# Fitting an antibody to an acidic, partly hydrophobic site

How can one binder satisfy carboxylates, which need polar partners, and the hydrophobic side chains right beside them? That is the problem posed by this site on a LuxR C-terminal-related transcriptional regulator from Paenibacillus.

Target sequence: MTEPIHVLLVSDHDICLNELASFLRIQPDFIIHPANIGKEAKRLLLQEPLSVGVLGFELITPFYAGLEIAMELLAVKPIRLILLTSMDEREAILDAFTIGVLNIVDKASYKDIPNAIWEAHRNQISIHPSAAALLRQEVSRLRQAELQRMLTPSEKLVLDLLIQGYTRKQIAEALNVTLNSVKFHVRGLIKKIGGKSGREAVRRGKSRGYPYS

Starting antibody Fv: VH: EVQLQESGPSLVKPSQTLSLTCSVTGDSANILSISWIRKFPGNKLEYMGYITKNGKTYYHPSLKSRISITRDTSKNQHYLQLSSVTTEDTATYYCANGSLPYWGEGTLVTVSA VL: DIVLTQSPATLSVTPGDSVSLSCRASQSLPFMLHWYQQKSHESPRLLIKYGYILESGIPSRFSGSGSGTDFTLSINSVETEDFGMYFCQQQSSDTMTFGGGTKLEIK

Predicted structure:
């Protein structure tokens, strides 16, 4: 016998609040607390034993009401938030995760929301497929940006050639430098990226998103 | 990866309509809204308005009677029109992604007789 | 409309100094405040979003703090490339507004 899950549901006029609430109420274990505005949502957060919040908002305008409400709620207390939205604004989706939204579900996949609520309630952290590709791309981009910031111009040149399969001798010839100079740069790469060798530094550089063609 | 570039005339006469184009290139499939911002002499920035992927517009109230923002999604171009300009409309005009992480290079428009 | 007041208007410093730039809002903001840098002949560059989150690629010497009506951009050990204009911007309700800017210049 499971205790009921108290769910905050916040939606703007572009998502029918009553239709989504009626859909979620099909789950007999859910108690749905609907709200139209952030003030009402904060009141419910303070007064009810809310476990999970579902925010149904569009992120297609420069005024991301869903992110604003998410930040306001999280400032009151840590609630597990799921954003139900269109996946059109890449940067806003990424910002949602950064500010503390646990999961983001595309509106076309709204039938997955009951399972997302269950996972959030049980502290089973998952990423819905609709957001997964964006996150993988962002992790790769962040690692590449970090490496480019950390590496000297010479180290970047050497890493590029190592990724292309050049030996240290070939790199020395291509860059018109001594083999010892190449070895010095490889040690620098290993120091900054990690690993035991140039080969392992190349592997780690690729996994951090340094250029691959 | 997203690149925005403003284009249009650098000189406009008072009472005419200022018309600018924002061209979006690169990995732009996810840019669905464009904002217009201008910087006056003296470094004051003014948010002018935006257009969403669905064609819905928002205009700053001070400009609402004179501004039009439109787009052509087949060309990845967005357009700003500002009617009845005066010398006070002299500024550098920028287009930007709706959340403002990506800005165009800006184009200086001078309004003078 | 929400008015953002930046102070000081100009801040003259020597490289290596640590500085703080102020942005005050006419009403309380729900963390929807961002910081931009604009160097001469360049477009604005986003530094800090949502009051405190560092944009990717921005050096860690930049940080943001504050909430409500008072927000601060801090630069720990100013470098020569940091000189230029700094703007705060709010993204709340149905408008966006910018502060008047702070010019960071070499002493």
């Amino acid at each position: 016998m499971t205790e009921p899950i108290h769910v905050l549901l916040v939606s703007d006029h572009d998502i029918c609040l009553n239709e989504l609430a009626s859909f979620l109420r099909i789950q007999p274990d859910f108690i749905i607390h609907p709200a139209n505005i952030g003030k009402e949502a904060k009141r419910l957060l303070l007064q009810e034993p809310l476990s999970v919040g579902v925010l149904g908002f569009e992120l297609i305008t420069p005024f991301y009401a869903g992110l604003e409400i998410a930040m306001e709620l999280l400032a009151v207390k840590p609630i597990r938030l799921i954003l139900l939205t269109s996946m059109d604004e890449r940067e806003a989706i990424l910002d949602a995760f950064t500010i503390g939204v646990l999961n983001i579900v595309d509106k076309a996949s709204y039938k997955d929301i009951p399972n997302a609520i269950w996972e959030a309630h049980r502290n089973q952290i998952s990423i819905h497929p609709s957001a997964a590709a964006l996150l993988r791309q962002e992790v790769s981009r962040l690692r590449q940006a970090e490496l480019q910031r950390m590496l000297t111009p010479s180290e970047k040149l050497v890493l590029d050639l190592l990724i292309q399969g050049y030996t240290r001798k070939q790199i020395a010839e291509a860059l018109n430098v001594t083999l010892n100079s190449v070895k010095f740069h490889v040690r620098g790469l290993i120091k900054k990226i990690g690993g035991k060798s140039g080969r392992e530094a190349v592997r780690r550089g690729k996994s951090r998103g340094y250029p691959y063609s | 990866e997203v690149q925005l570039q403003e284009s249009g005339p650098s000189l406009v006469k008072p009472s005419q309509t200022l018309s600018l184009t924002c061209s979006v290139t690169g990995d732009s499939a996810n840019i669905l809204s464009i904002s217009w911002i201008r910087k006056f002499p003296g470094n004051k920035l003014e948010y002018m308005g935006y257009i969403t992927k669905n064609g819905k517009t928002y205009y700053h109230p001070s400009l609402k009677s004179r501004i039009s923002i439109t787009r052509d999604t087949s060309k990845n171009q967005h357009y700003l029109q500002l009617s009845s300009v005066t010398t006070e409309d002299t500024a550098t005009y920028y287009c930007a992604n709706g959340s403002l992480p990506y800005w165009g290079e800006g184009t200086l428009v001078t309004v003078s007789a | 409309d929400i008015v953002l007041t930046q102070s000081p208007a100009t801040l003259s410093v020597t490289p290596g100094d640590s500085v703080s730039l102020s942005c005050r809002a006419s009403q309380s903001l729900p963390f929807m405040l961002h910081w931009y840098q604009q160097k001469s002949h360049e477009s604005p560059r986003l530094l800090i979003k949502y009051g405190y989150i560092l944009e990717s690629g921005i050096p860690s010497r930049f940080s943001g703090s504050g909430s409500g009506t008072d927000f601060t951009l801090s630069i720990n050990s100013v470098e020569t490339e940091d000189f230029g204009m700094y703007f705060c911007q709010q993204q709340s309700s149905d408008t966006m507004t910018f502060g008047g800017g702070t010019k960071l210049e070499i002493k």

The structures are models, and every gain, loss or tie in binding is a computed judgment, not a measurement. Each step mutates the baseline, the best design so far. Numbering is sequential along each chain. Antibody residues are marked heavy or light, and all others belong to the target.

## Around Asp95 and Tyr64

Step 1. Heavy Thr52 grazes Ile60 and Thr61, and light Lys49 forms a salt bridge with Asp95. What do heavy Thr52Leu and light Lys49Arg do?

Prediction: Binding diminishes sharply, and no reliable pose emerges. The charge is conserved, so added bulk at either position may be responsible.

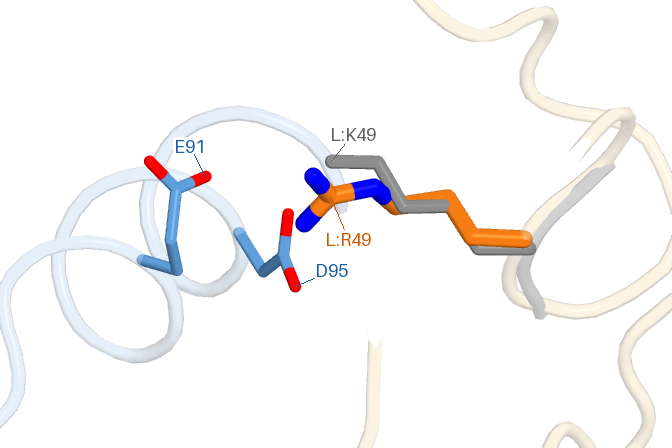
Light Lys49Arg near Glu91 and Asp95, overlaid on the baseline pose, with the old side chain gray, the new one orange and target residues blue. Throughout, dashed lines are the polar contacts of just the one model drawn; the text goes by what most predictions agree on, which may be fewer bonds.

Step 2. Heavy Ser99 rests against Tyr64, and light Pro30 against Glu68 and Glu72. How do heavy Ser99Arg and light Pro30Ser fare?

Prediction: They boost binding and become the baseline. Heavy Arg99 keeps Tyr64, reaches Glu91 and Ala92, and pairs with Asp95, while light Ser30 hydrogen-bonds to Glu72. The pose shifts, costing heavy Lys53 its salt bridge to Asp88. Both mutations give carboxylates polar partners, which probably outweighs that loss.

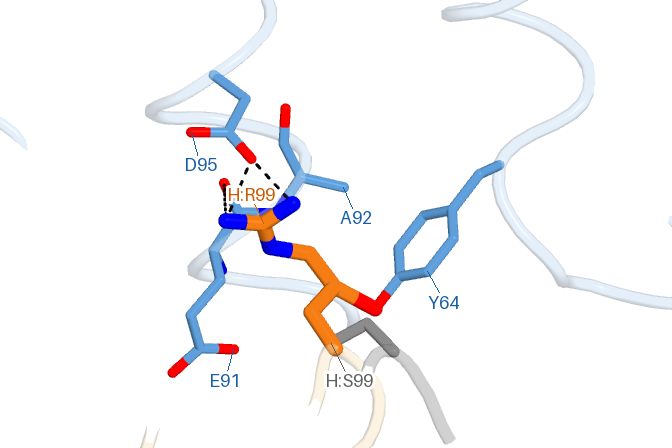
Heavy Ser99Arg with Tyr64, Glu91, Ala92 and Asp95.

Step 3. Heavy Asn30 brushes Arg90, and light Gln91 lies against Tyr64. What follows from heavy Asn30Arg with light Gln91Asn?

Prediction: Binding is about unchanged, so the baseline stays. Heavy Arg30 finds no lasting partner, and the shorter light Asn91 only skims Phe63. A new hydrogen bond from light Ser92 to Glu68 may compensate.

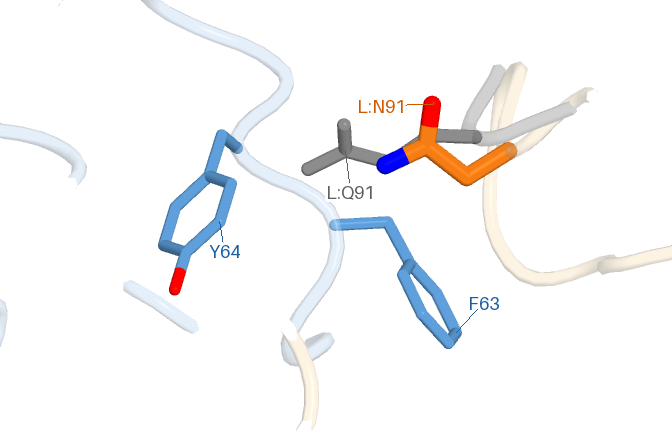
Light Gln91Asn beside Phe63 and Tyr64.

Step 4. Light Tyr50 contacts Leu67 and Met71 and hydrogen-bonds to Asp95, while light Ser56 hydrogen-bonds to Arg141. What about light Tyr50Phe with light Ser56Asp?

Prediction: The pair scores far below the baseline, without a dependable pose. Phenylalanine lacks the hydroxyl that binds Asp95, a plausible cause, though the mutations are not tested separately.

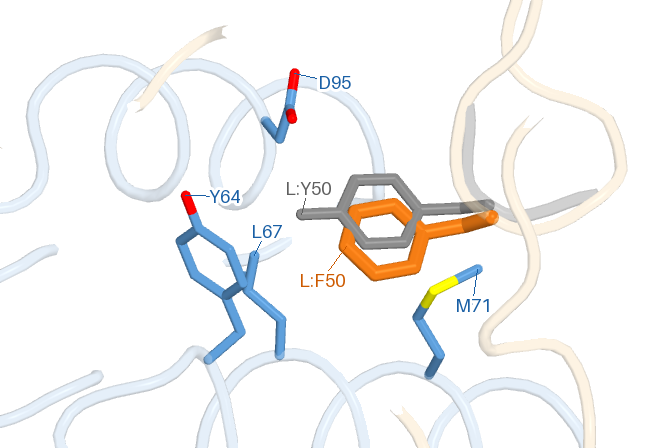
Light Tyr50Phe on the baseline pose, among Tyr64, Leu67, Met71 and Asp95.

## The target's loops

Step 5. Heavy Leu32 leans on Arg90, and light Gln91 on Tyr64. Where do heavy Leu32Lys and light Gln91Ser lead?

Prediction: Binding diminishes. Heavy Lys32 holds no contact, perhaps repelled by Arg90, and light Ser91 meets Phe63 instead of Tyr64. The pose moves, breaking the hydrogen bonds from heavy Ser33 to Glu89 and from light Tyr50 to Asp95.

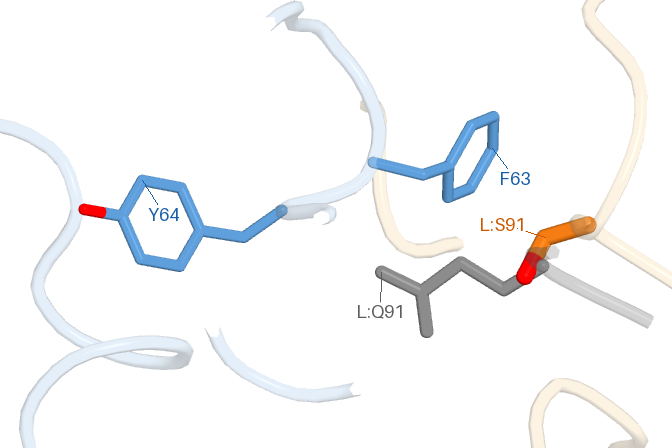
Light Gln91Ser with Phe63 and Tyr64.

Step 6. Heavy Ser33 hydrogen-bonds to Glu89, and heavy Tyr50 covers Pro62. What happens with heavy Ser33Tyr and heavy Tyr50Gly?

Prediction: The design falls far below the baseline and has no trustworthy pose. Tyrosine may crowd the serine's space, while glycine leaves no ring to pack against the proline.

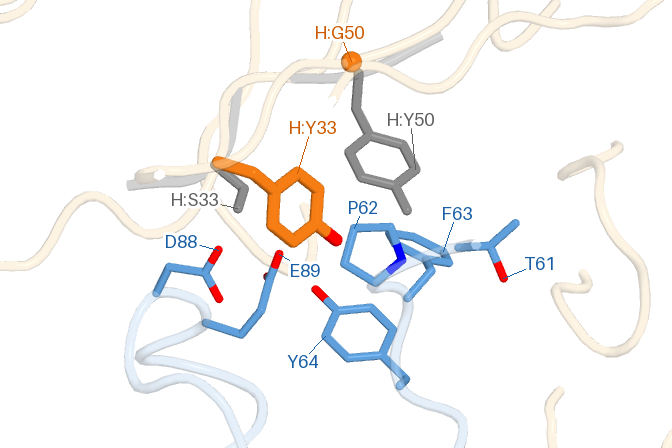
Heavy Ser33Tyr and Tyr50Gly on the baseline pose, near Thr61, Pro62, Phe63, Tyr64, Asp88 and Glu89.

Step 7. Heavy Leu32 contacts Arg90, whereas heavy Lys56 has no regular partner. How do heavy Leu32Ser and heavy Lys56Tyr compare?

Prediction: They score level with the baseline and are not kept. Heavy Tyr56 packs against Ile60 and hydrogen-bonds to Thr61, but heavy Ser32 only grazes Asp88 and Arg90, and heavy Arg99 loses Glu91. Gains and losses seem to cancel.

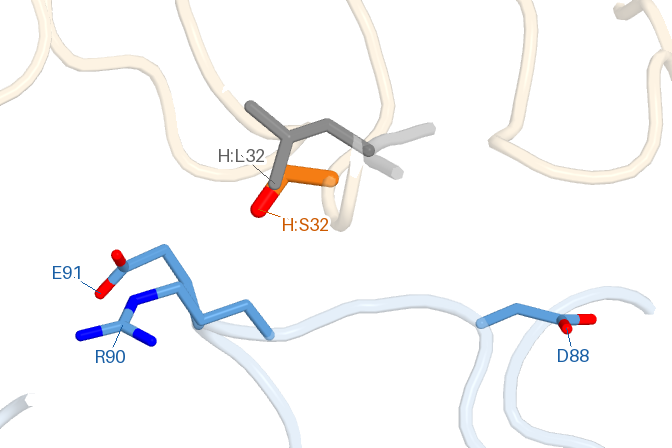
Heavy Leu32Ser near Asp88, Arg90 and Glu91.

Step 8. Heavy Lys53 touches Asp88 and hydrogen-bonds to the Met87 backbone, and light Gln91 adjoins Tyr64. What comes of heavy Lys53Arg with light Gln91Glu?

Prediction: Binding drops steeply, and the pose is uncertain. Glutamate brings negative charge to an already acidic surface, though the larger arginine could also be at fault.

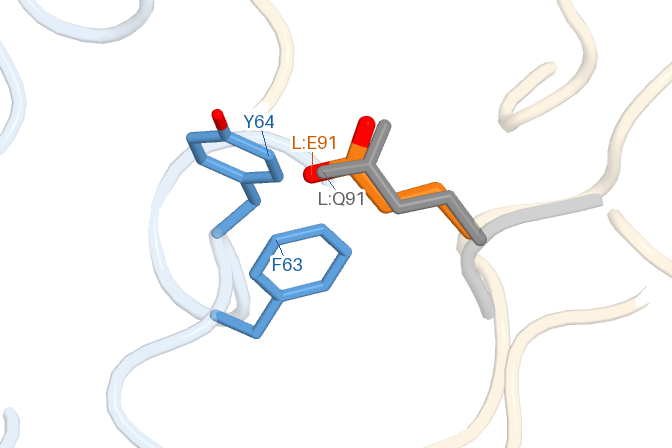
Light Gln91Glu on the baseline pose, beside Phe63 and Tyr64.

Step 9. Heavy Lys56 lacks a steady contact, and light Gln91 sits against Tyr64. What is the effect of heavy Lys56Met and light Gln91Lys?

Prediction: The variant scores below the baseline. Heavy Met56 also finds no partner. Light Lys91 meets Pro62 and pairs with Glu68, and heavy Lys53 regains its Asp88 bridge. However, the shifted pose loses the same two hydrogen bonds as in step 5, which the salt bridges apparently cannot replace.

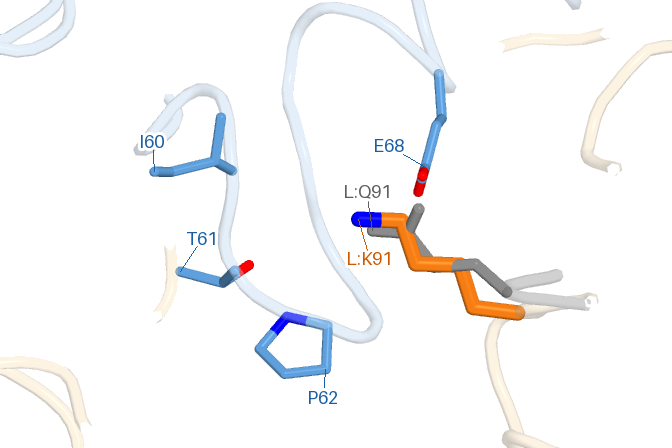
Light Gln91Lys with Ile60, Thr61, Pro62 and Glu68, the old binder overlaid on the new pose.

## The helices and neighboring loops

Step 10. Light Phe31 lies on Met71 and Ala75, while light Ser93 has no stable contact. What do light Phe31Tyr and light Ser93Arg bring?

Prediction: Binding is boosted, and both mutations join the baseline. Light Tyr31 keeps the same partners, light Arg93 brushes Phe63 and Glu68, and heavy Lys53 recovers its bridge to Asp88. That bridge and extra positive charge near the acidic helix may explain the gain.

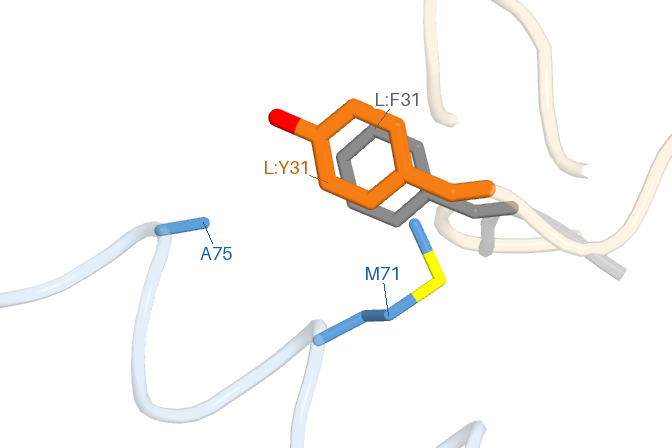
Light Phe31Tyr against Met71 and Ala75.

Step 11. Heavy Ser33 now only skims Glu89, as light Thr95 does Phe63. How does the design respond to heavy Ser33Leu and light Thr95Arg?

Prediction: It scores far lower, with no credible pose. Both replacements are larger, and a slight contact need not mean spare room. Together with step 6, this suggests that heavy position 33 prefers a small residue.

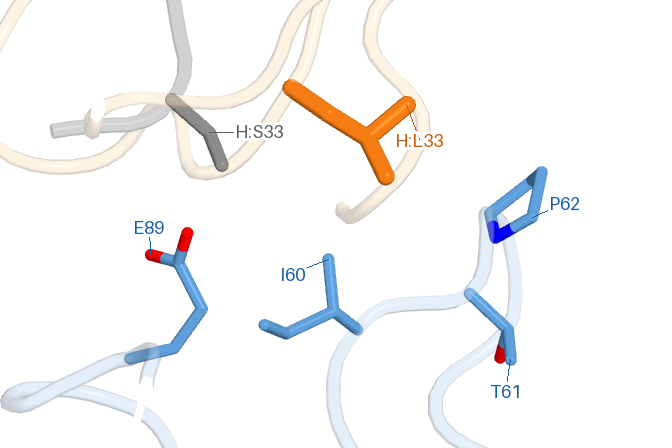
Heavy Ser33Leu near Ile60, Thr61, Pro62 and Glu89.

Step 12. Light Tyr50 spans Leu67, Met71 and Asp95, and light Ser92 now hydrogen-bonds to Glu68. What results from light Tyr50Gln and light Ser92Tyr?

Prediction: Binding diminishes greatly, and the antibody cannot be placed with confidence. Glutamine can donate a hydrogen bond but lacks the ring's packing surface, and light Tyr92 may disrupt the Glu68 bond.

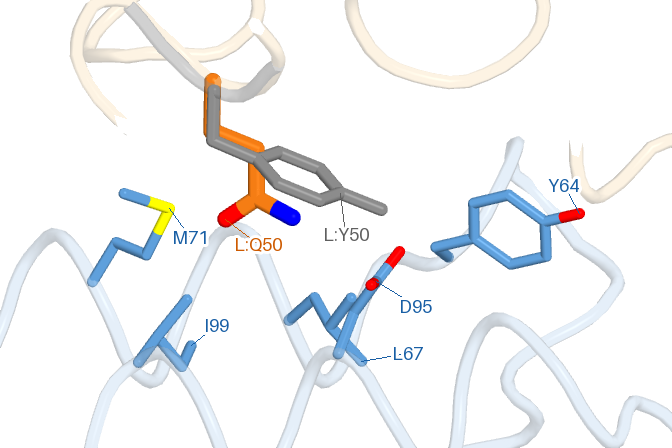
Light Tyr50Gln on the baseline pose, with Tyr64, Leu67, Met71, Asp95 and Ile99.

Step 13. Light Leu29 grazes Glu68, and light Met96 contacts Phe63. Where do light Leu29Val and light Met96Leu leave the design?

Prediction: It scores above the baseline and replaces it. Light Val29 still just brushes Glu68, light Leu96 settles against Pro62, and light Ser30 adds contact with Glu68. A subtly better fit is plausible, but neither mutation can be credited alone.

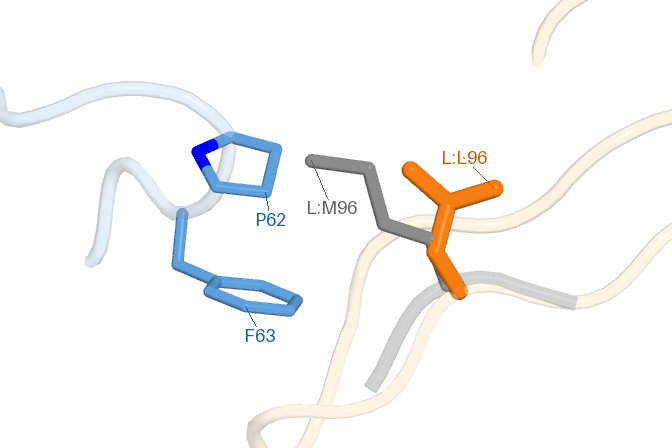
Light Met96Leu beside Pro62 and Phe63.

Step 14. Light Ser30 touches Glu68 and hydrogen-bonds to Glu72, while light Thr95 skims Phe63. What about light Ser30Gly with light Thr95Pro?

Prediction: A large loss of binding follows. Neither new residue maintains a target contact. Glycine gives up the hydroxyl that suited Glu72, and proline may distort its loop.

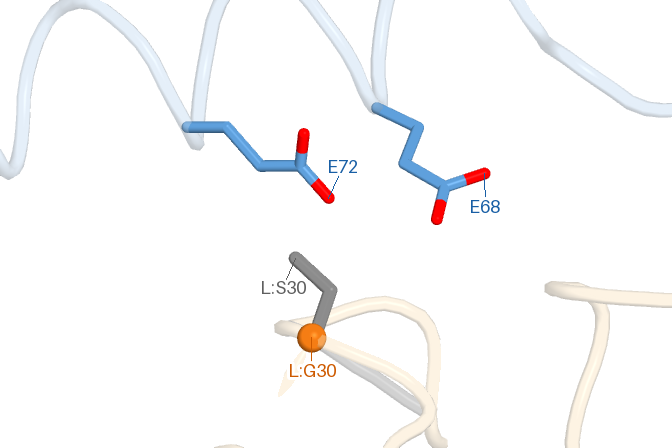
Light Ser30Gly near Glu68 and Glu72.

Step 15. Light Gly51 has no consistent contact, and light Ser56 now only brushes Arg141 and Leu142. How do light Gly51Ala and light Ser56Asp fare?

Prediction: The pair boosts binding and becomes the baseline. Light Ala51 has no partner either, but light Asp56 bridges Arg141 and Arg149 and packs against Leu142. Elsewhere, light Tyr50 gains Ile99, and the light Arg93 backbone hydrogen-bonds to Glu68. An acid suits this basic patch, which suggests that losing the tyrosine hydroxyl was the trouble in step 4.

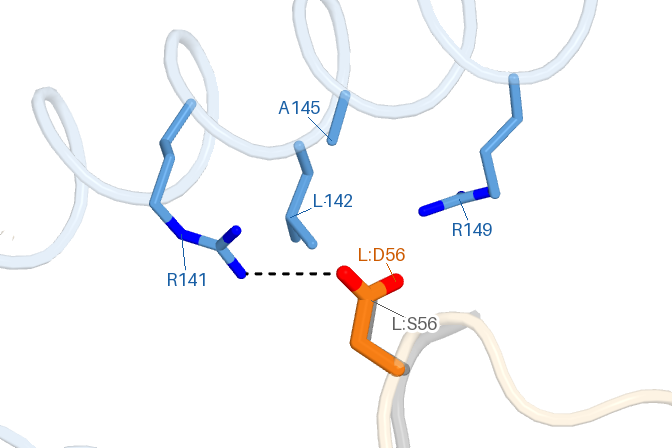
Light Ser56Asp with Arg141, Leu142, Ala145 and Arg149.

Step 16. Heavy Thr52 grazes Ile60 and Thr61, while light Tyr50 contacts Leu67, Met71 and Ile99 and hydrogen-bonds to Asp95. What do heavy Thr52Tyr and light Tyr50Asn do?

Prediction: They score far below the baseline, with no convincing pose. Asparagine is probably too short to fill the tyrosine's role, and bulk at heavy position 52 is again suspect, as in step 1.

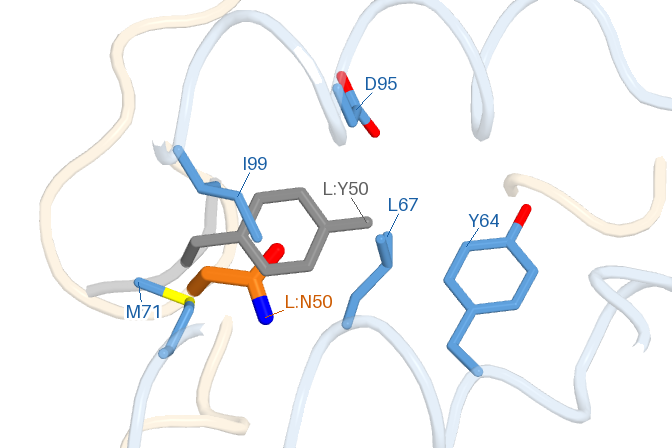
Light Tyr50Asn on the baseline pose, among Tyr64, Leu67, Met71, Asp95 and Ile99.

## The whole interface

The best design comes from step 15. It carries heavy Ser99Arg and light Leu29Val, Pro30Ser, Phe31Tyr, Gly51Ala, Ser56Asp, Ser93Arg and Met96Leu. It is predicted to bind far better than the start, with a confidently modelled interface.

Final sequence: VH: EVQLQESGPSLVKPSQTLSLTCSVTGDSANILSISWIRKFPGNKLEYMGYITKNGKTYYHPSLKSRISITRDTSKNQHYLQLSSVTTEDTATYYCANGRLPYWGEGTLVTVSA VL: DIVLTQSPATLSVTPGDSVSLSCRASQSVSYMLHWYQQKSHESPRLLIKYAYILEDGIPSRFSGSGSGTDFTLSINSVETEDFGMYFCQQQSRDTLTFGGGTKLEIK

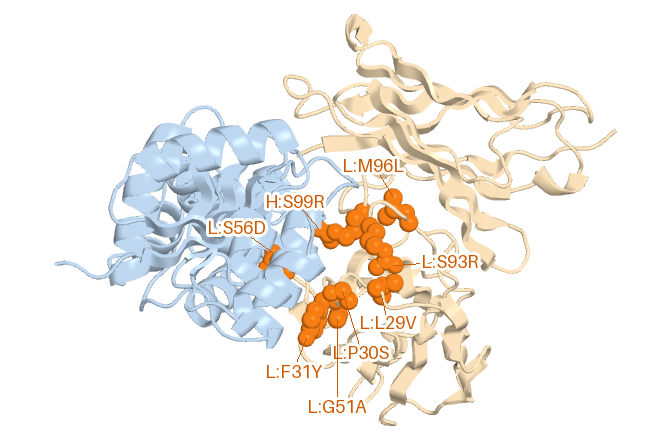
The final complex, with the target pale blue, the binder pale orange and mutated side chains as orange spheres.

The predictions favor matching charge patch by patch: heavy Arg99 and light Lys49 at Asp95, heavy Lys53 at Asp88, and light Asp56 between Arg141 and Arg149. Small hydroxyl side chains at light positions 30 and 92 serve Glu72 and Glu68.

They also favor tyrosine at light position 50, whose ring covers Leu67, Met71 and Ile99 while its hydroxyl binds Asp95. Light Tyr31 supplies another ring at Met71, heavy Tyr50 and light Leu96 pack around Pro62, and neutral light Gln91 contacts Tyr64 and the Pro62 backbone.

Since mutations come in pairs, the warnings are inferences: avoid replacing light Tyr50, enlarging heavy Ser33 or Thr52, charging light position 91, or stripping the side chains from light Ser30 and heavy Tyr50. A new salt bridge appears most useful when the existing hydrogen bond to Asp95 survives.